The target is small ribosomal subunit protein uS15c from Mamiellales, or possibly one domain of it.

Target sequence: MTRPNLDDESIQMFKTGPNDTGSSSLQIALLTKRIESLTEHLLVNKKDYACQRGLRILLGQRSRLMKYLMKKDRAEYERVMDGLNLRIKSA

Starting nanobody, numbered sequentially along the chain: EVQLVESGGGLVEAGGSLRLSCVASGLTGPISALAWFRQVPGQEREFVSHISFFGDRTYYADSVKGRFTISRDNAKNAMYLQMNELKPDDTAVYYCAARDIFSTDVSADGLFDFWGQGTQVTVSS

Folding the sequences together gives this model.
Amino acid sequence: MTRPNLDDESIQMFKTGPNDTGSSSLQIALLTKRIESLTEHLLVNKKDYACQRGLRILLGQRSRLMKYLMKKDRAEYERVMDGLNLRIKSA
Amino acid sequence: EVQLVESGGGLVEAGGSLRLSCVASGLTGPISALAWFRQVPGQEREFVSHISFFGDRTYYADSVKGRFTISRDNAKNAMYLQMNELKPDDTAVYYCAARDIFSTDVSADGLFDFWGQGTQVTVSS
């Protein structure tokens, strides 16, 4: 399984500034791309237990970073969550 | 509460096309994964298609590859499934499904936490 490249255009919006190479926000985005890739694999390869274990590890890593960010910078946490998700405001 | 609402189903002749939509509402947290499934009564739900958050990666079950196209519009919190060259074997209730970003379940049956009520697609000869 390949880690996403830090220069990947799809993750640039999560950088906290032009020089960001390792912020919690960026790492959450990188983990999310890896998680999606493993999830896609498991939808077809349901018995790939090594992949299931890898996915579980990545989910735990992202969860810890998200909890950390929420405590340290609530506004940035919300920016990252909006960028990661489908959102519809109630009418 | 998170609600996923499917629409666009109906009756269509073999060889025809339909476009399904899934719109999410009531979100209180992020939804990390979106997929389409289908189910014929008395059978297990079958994976149809998945699209990544960024829309740069798509996946299709072999039975629909080349005929179905998944897409998403994050500004509208919507996911779409364009179904072309429909066959009687495509007849099913189609569900959209989403994964809670905080979910830790990695089993095939537990990958998705939220499900819509389904939309019927019927393909006649």
């Amino acid at each position: 399984m390949t880690r996403p490249n830090l220069d990947d255009e799809s993750i640039q919006m999560f950088k906290t500034g032009p020089n960001d190479t390792g912020s919690s926000s960026l790492q959450i985005a990188l983990l999310t791309k890896r998680i999606e890739s493993l999830t896609e694999h498991l939808l077809v390869n349901k018995k790939d237990y090594a992949c299931q274990r890898g996915l579980r590890i990545l989910l735990g890593q992202r969860s810890r970073l998200m909890k950390y960010l929420m405590k340290k910078d609530r506004a940035e946490y919300e920016r990252v969550m909006d960028g990661l998700n489908l959102r519809i405001k109630s009418a | 509460e998170v609600q996923l609402v499917e629409s666009g189903g109906g009756l269509v002749e073999a060889g025809g096309s339909l476009r399904l939509s899934c719109v999410a509402s009531g979100l209180t947290g992020p939804i990390s994964a979106l997929a389409w499934f289908r189910q014929v009564p008395g059978q297990e739900r079958e994976f149809v298609s998945h699209i990544s958050f960024f829309g740069d990666r798509t996946y299709y079950a072999d039975s629909v590859k080349g005929r179905f196209t998944i897409s998403r519009d994050n500004a509208k919190n919507a996911m779409y499934l364009q179904m072309n060259e429909l066959k009687p074997d495509d007849t099913a209730v189609y569900y959209c499904a989403a994964r809670d970003i905080f979910s830790t379940d990695v089993s095939a049956d537990g990958l998705f936490d939220f499900w819509g009520q389904g939309t019927q697609v019927t393909v006649s000869s």

Every structure and effect described here is a computer prediction, with nothing measured in a laboratory.

## Step 1: positions 99 and 111

Arg99Gln/Leu111Phe is predicted to diminish binding relative to the starting design, the first incumbent. The binder's Leu111 rests against target Leu42 and Leu43, while Arg99 only grazes target Leu59. A rigid ring may fit that leucine patch poorly, but the variant has no reliable pose to inspect.

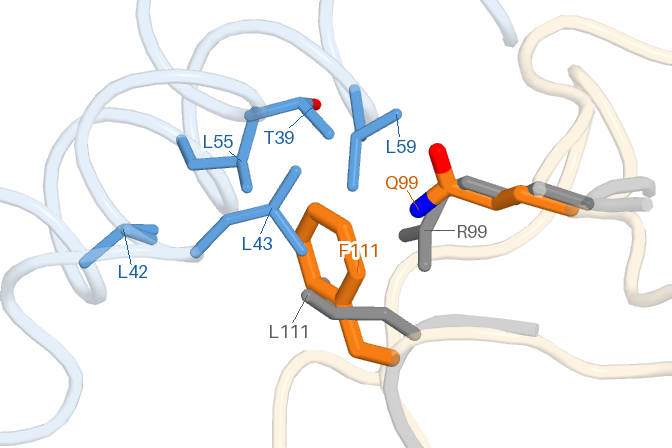
Arg99Gln/Leu111Phe near target Leu42, Leu43 and Leu59, with old side chains gray, new ones orange and target residues blue. Here and below, any dashes link polar atoms that lie close in one sampled model; the description keeps to bonds found in a majority of the models.

## Step 2: positions 32, 52 and 99

Ser32Gln/Ser52Lys/Arg99Thr is also predicted to diminish binding. Both binder serines sit at the edge of target Glu36, and Ser52 is near Glu40 too. Lysine would seem to complement those acids, yet the model cannot place the variant confidently, leaving the cause open.

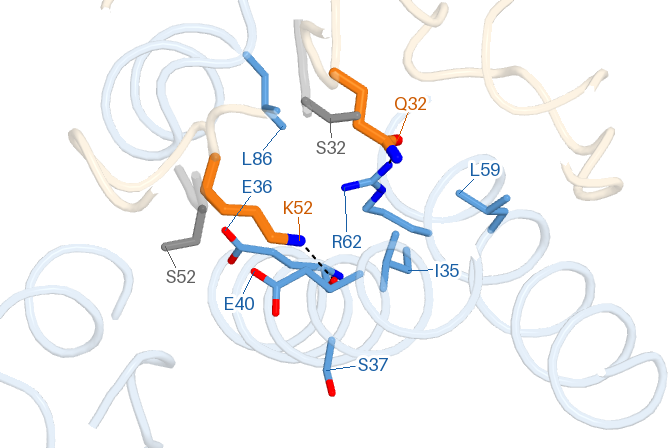
Ser32Gln and Ser52Lys near target Glu36 and Glu40.

## Step 3: positions 32, 54 and 99

With Ser32Asn/Phe54Tyr/Arg99Thr, predicted binding falls and the pose is again uncertain. The incumbent's Phe54 lies against target Ser10, Phe14 and Lys33. All three variants so far remove the binder's Arg99, hinting that it matters, though none changes it alone.

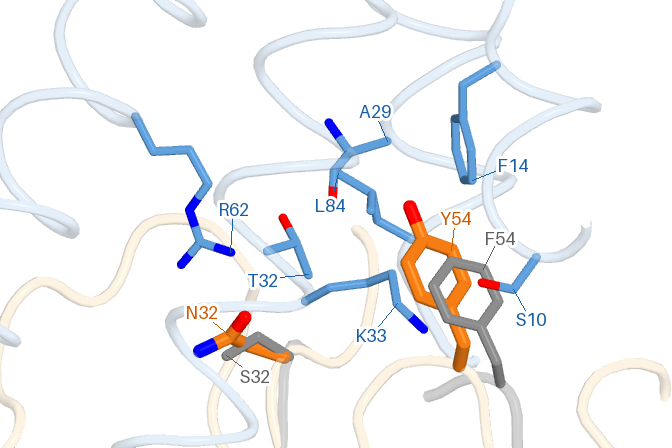
Ser32Asn and Phe54Tyr, laid onto the incumbent's pose, with target Phe14, Lys33 and Arg62.

## Step 4: position 101

Ile101Leu leaves predicted binding essentially unchanged, so the incumbent stays. Either isomer in this CDR3 position touches target Arg62 and Leu84. Both also hydrogen-bond to Arg62 through the binder's backbone, which may explain the tolerance.

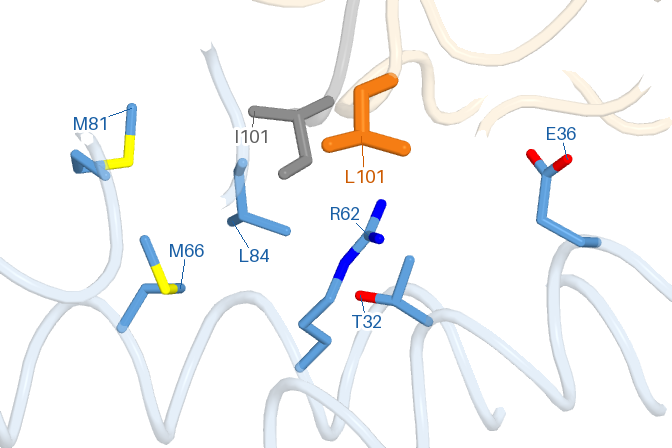
Ile101Leu beside target Arg62 and Leu84.

## Step 5: position 54

Phe54Ile is predicted to boost binding and becomes the incumbent. In CDR2, isoleucine keeps target Phe14 and Lys33, gives up Ser10, and reaches Ala29 and Thr32. A compact, branched side chain probably fits this surface better than a flat ring.

Elsewhere, binder Ile31 gains a backbone hydrogen bond with target Leu86, and binder Glu44 a salt bridge with target Lys46. The binder's Asp56 loses its salt bridge to target Lys33.

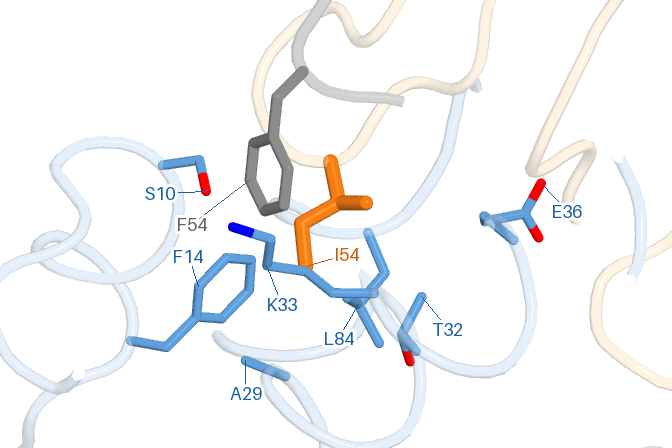
Phe54Ile among target Phe14, Ala29, Thr32 and Lys33.

## Step 6: positions 53, 101 and 108

Phe53Met/Ile101Asp/Ala108Glu is predicted to diminish binding. The pose shifts, and binder Asp101 forms a salt bridge with target Arg62 but abandons Met66, Met81 and Leu84. Binder Glu108 loses alanine's contact with target Lys46 despite their opposite charges, while Met53 exchanges target Asn85 for Glu36. The new ion pair may not repay the lost hydrophobic contact.

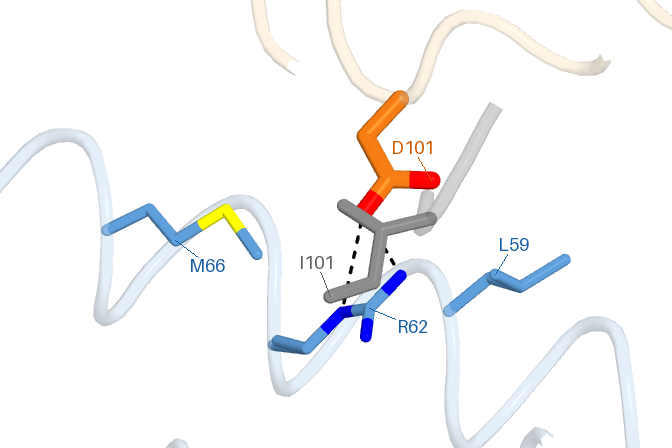
Ile101Asp near target Arg62 and Met66, with the old binder laid onto the new pose.

## Step 7: positions 101, 106 and 108

Predicted binding declines with Ile101Leu/Val106Thr/Ala108Val. Binder Thr106 retains target Gln52, Leu55 and Arg56 and even hydrogen-bonds to the Gln52 backbone, while Val108 still meets target Lys46. Binder Leu101 trades target Met66 and Leu84 for Leu86. These contacts do not clearly explain the decline.

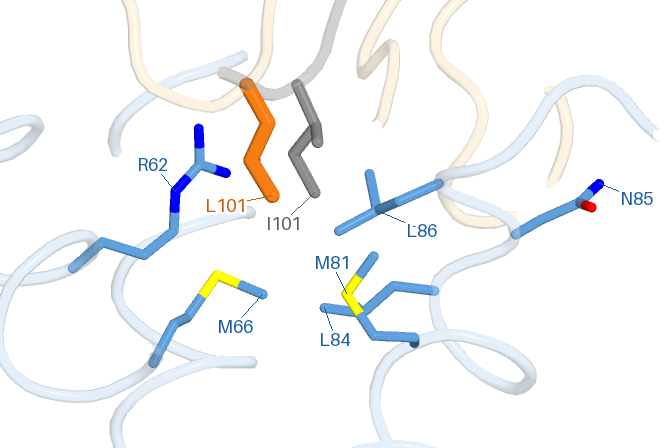
Ile101Leu with target Arg62, Met81 and Leu86.

## Step 8: position 27

Leu27Tyr makes no appreciable difference to predicted binding and is not kept. Both CDR1 side chains merely brush target Ser90, so the larger ring apparently has little to engage.

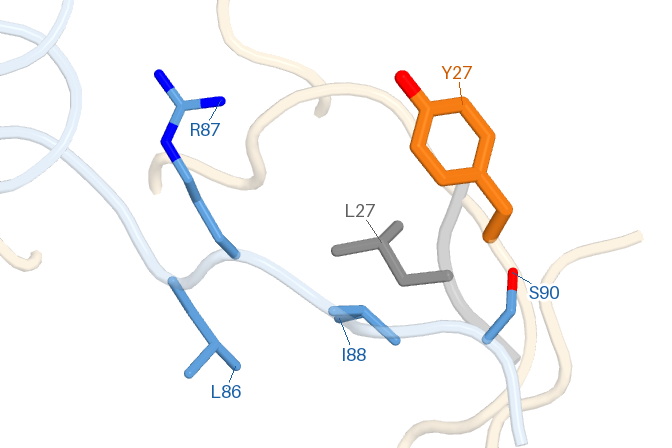
Leu27Tyr near target Ile88 and Ser90.

## Step 9: positions 57 and 101

Predicted binding holds steady with Arg57Ser/Ile101Leu, and the incumbent remains. Binder position 57 swaps a salt bridge with target Glu40 for a hydrogen bond to Lys33, perhaps an even trade. Leu101 keeps target Arg62, Met81 and Leu84 but loses Met66.

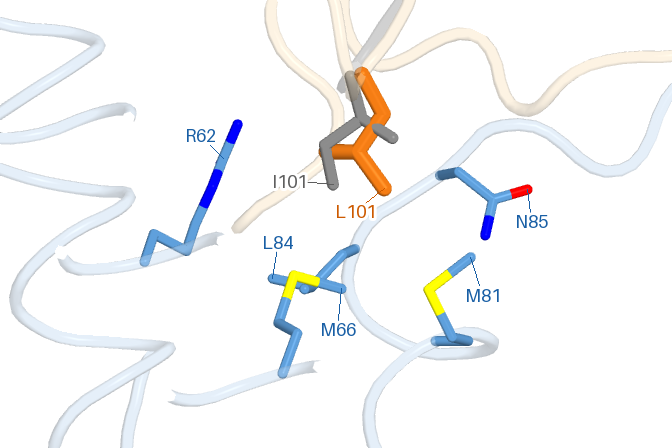
Ile101Leu with target Arg62, Met81 and Leu84.

## Step 10: positions 53 and 101

Phe53Tyr/Ile101Val is predicted to diminish binding. Binder Tyr53 keeps target Asn85 but loses Leu86. The shorter Val101 touches target Met66 and Leu86 but no longer Met81 or Leu84, and binder His50 loses a hydrogen bond to target Glu40. Poorer filling of the hydrophobic patch is plausible, though either mutation could be responsible.

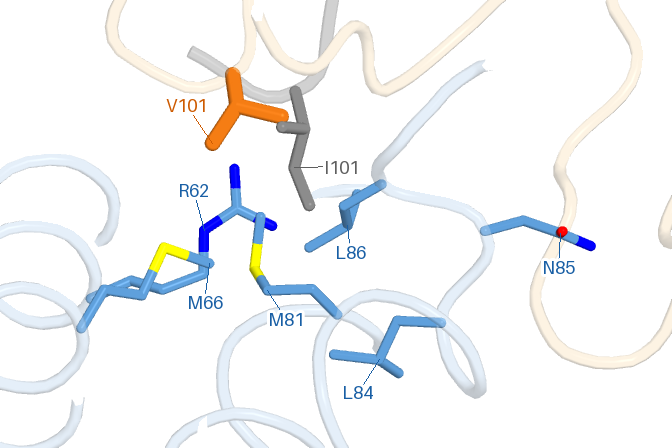
Ile101Val with target Met66, Leu84 and Leu86.

## Step 11: positions 26, 54 and 111

Gly26Met/Ile54Tyr/Leu111Glu is predicted to diminish binding sharply. No dependable pose emerges, so the explanation rests on the incumbent. Glutamate would put a charge where binder Leu111 meets target Thr39, Leu42 and Leu43, and tyrosine restores a ring where isoleucine was favored. Methionine also adds bulk near target Ile88 to Ser90.

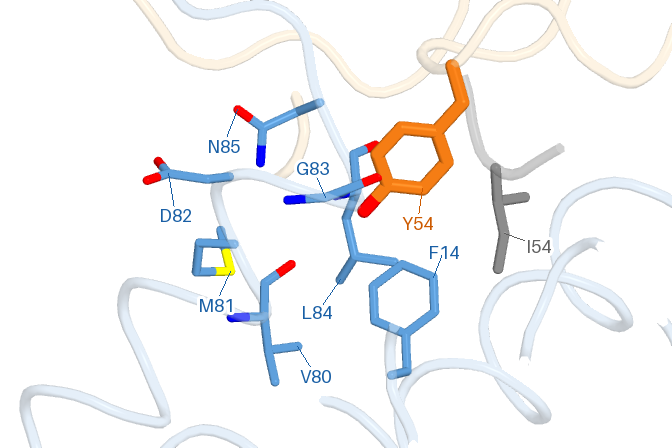
Ile54Tyr, laid onto the incumbent's pose, with target Phe14, Met81 and Leu84.

## Step 12: positions 31, 101 and 102

Ile31Phe/Ile101Asp/Phe102His lowers predicted binding. In a shifted pose, binder Phe31 lacks the backbone bond with target Leu86, and His102 finds no lasting partner where phenylalanine covered target Met66 and Met81. Asp101 again pairs with target Arg62 while leaving the methionines and Leu84. This patch seems to prefer nonpolar partners.

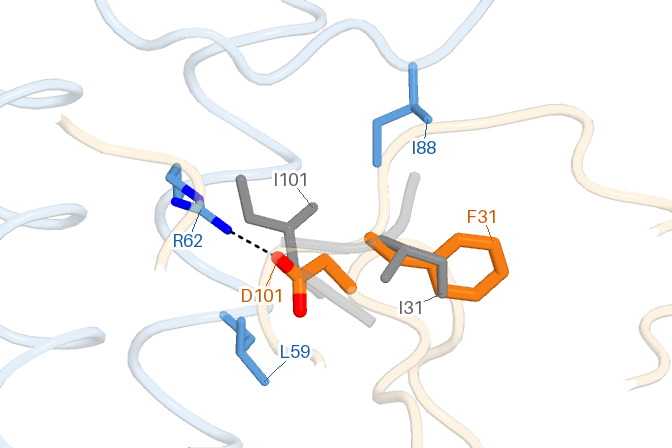
Ile31Phe and Ile101Asp near target Arg62 and Ile88, with the old binder laid onto the new pose.

## Step 13: positions 30 and 56

Pro30Ser/Asp56Ser is predicted to boost binding, and both mutations enter the incumbent. Binder Ser30 gives up proline's contact with target Met81 and only skims Asn85, but the neighboring Gly29 gains a backbone hydrogen bond to Asn85. Removing proline may let CDR1 adjust. Position 56 has no stable contact before or after, although losing its charge could contribute.

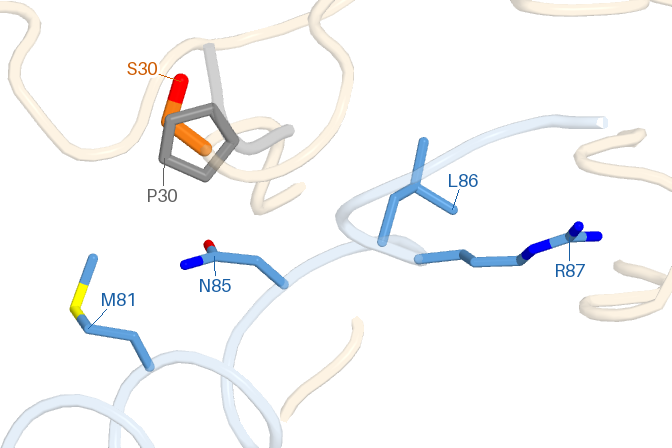
Pro30Ser near target Met81 and Asn85.

## Step 14: positions 53, 106 and 108

A large drop in predicted binding follows Phe53Lys/Val106Tyr/Ala108Ile, whose pose is unresolved. Lysine replaces the binder ring lying against target Asn85 and Leu86. The other mutations enlarge residues that already touch target Gln52, Leu55, Arg56 and Lys46. A misplaced charge, crowding or both could be at work.

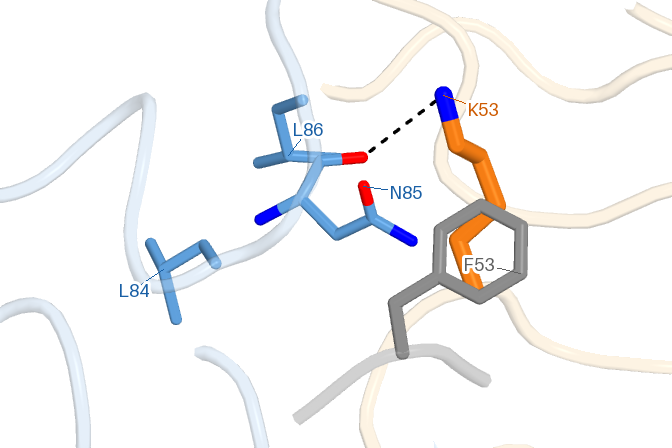
Phe53Lys near target Asn85 and Leu86.

## Step 15: positions 55, 101 and 102

Gly55Leu/Ile101Leu/Phe102Leu is predicted to boost binding and takes over as the incumbent. Where glycine offered almost nothing, binder Leu55 lies along target Glu36, Ser37 and Glu40. Leu101 and Leu102 both lose target Met81 but keep Leu84 and Met66, respectively.

The pose shifts, with binder Ser32 hydrogen-bonding to target Glu36 and Phe53 reaching target Ile88 and Ala91, while the backbone bonds from binder Gly29 and Ile31 disappear. The added surface at position 55 is a plausible contributor, but it is not tested alone.

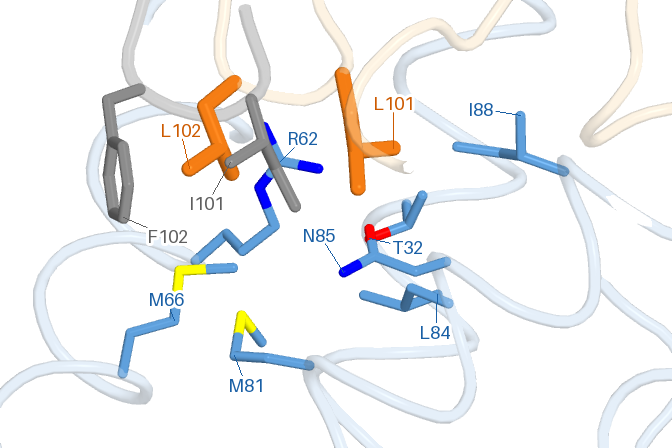
Ile101Leu and Phe102Leu with target Arg62, Met66 and Leu84.

## Step 16: positions 29, 103 and 105

Gly29Ala/Ser103Asn/Asp105Gly is predicted to boost binding, and all three are carried forward. Direct contacts explain little: binder Ala29 has no steady partner, and Asn103 and Gly105 only graze the target around Leu59. Binder His50 gains a hydrogen bond to target Glu40, so the benefit may come indirectly through loop shape.

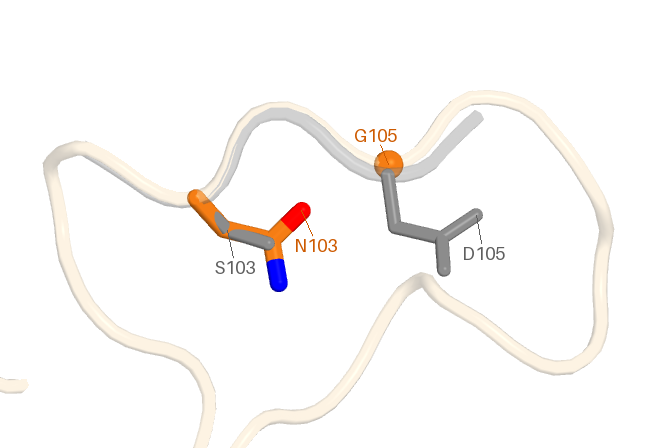
Ser103Asn and Asp105Gly, with no target residue close enough to be drawn.

## Step 17: positions 52 and 55

Ser52Thr/Leu55Ile is predicted to diminish binding greatly. Binder Thr52 presses against target Glu36, while Ile55 keeps target Lys33 but loses Glu36 and Ser37. The pose moves, breaking the hydrogen bonds from binder Ser32 to Glu36 and His50 to Glu40. Both new residues branch next to the backbone, which may crowd CDR2 against this helix.

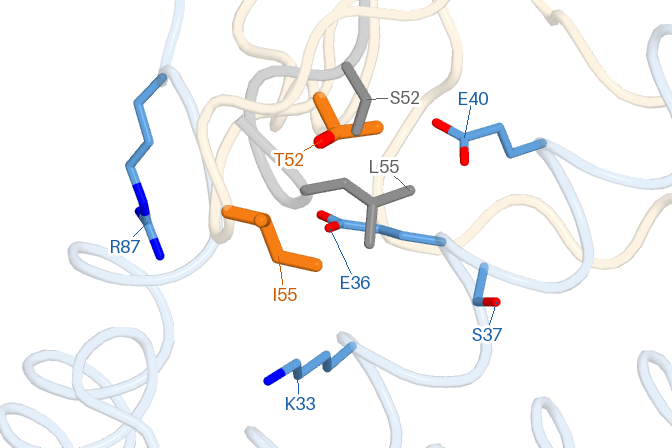
Ser52Thr/Leu55Ile with target Lys33, Glu36, Ser37 and Glu40.

## The final design and the target's preferences

The best design is the incumbent from step 16, combining the mutations of steps 5, 13, 15 and 16. It is predicted to bind far better than the starting design, with a confidently modelled interface.

Final sequence: EVQLVESGGGLVEAGGSLRLSCVASGLTASISALAWFRQVPGQEREFVSHISFILSRTYYADSVKGRFTISRDNAKNAMYLQMNELKPDDTAVYYCAARDLLNTGVSADGLFDFWGQGTQVTVSS

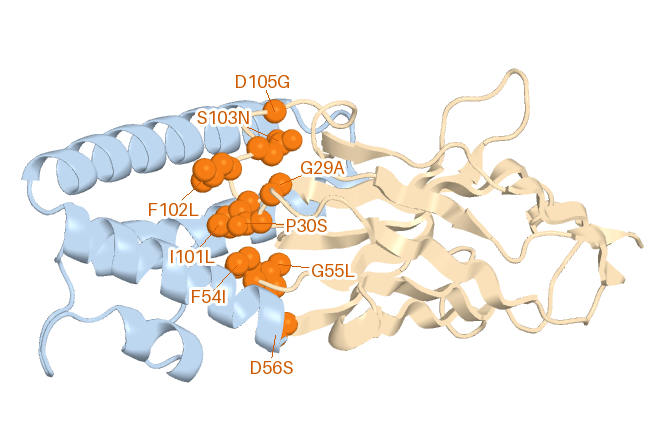
The final complex, with the target pale blue, the binder pale orange and the side chains that differ from the start as orange spheres.

The predictions favor aliphatic side chains along the target helix from Thr32 to Ser37: isoleucine at binder position 54 and leucine at 55, with Phe53 meeting target Ile88 and Ala91. The target's acids take polar partners, with Glu36 engaging binder Ser32 and Arg99, and Glu40 engaging His50 and Arg57, although Arg57 appears replaceable.

In CDR3, the models favor leucine or isoleucine at 101, near target Leu84 and backbone-bonded to Arg62, and a nonpolar residue at 102 against target Met66. Binder Leu111, Phe112 and Phe47 cover the target's Leu42 and Leu43 patch, while the small Val106 and Ala108 meet target Leu55 and Lys46.

The predictions argue against rings at binder position 54, charges at 53, 101 or 111, extra bulk at 106 and 108, and combined branching near the backbone at 52 and 55. Most of these cautions come from mutations made together, so they apply more firmly to the combinations than to any single residue.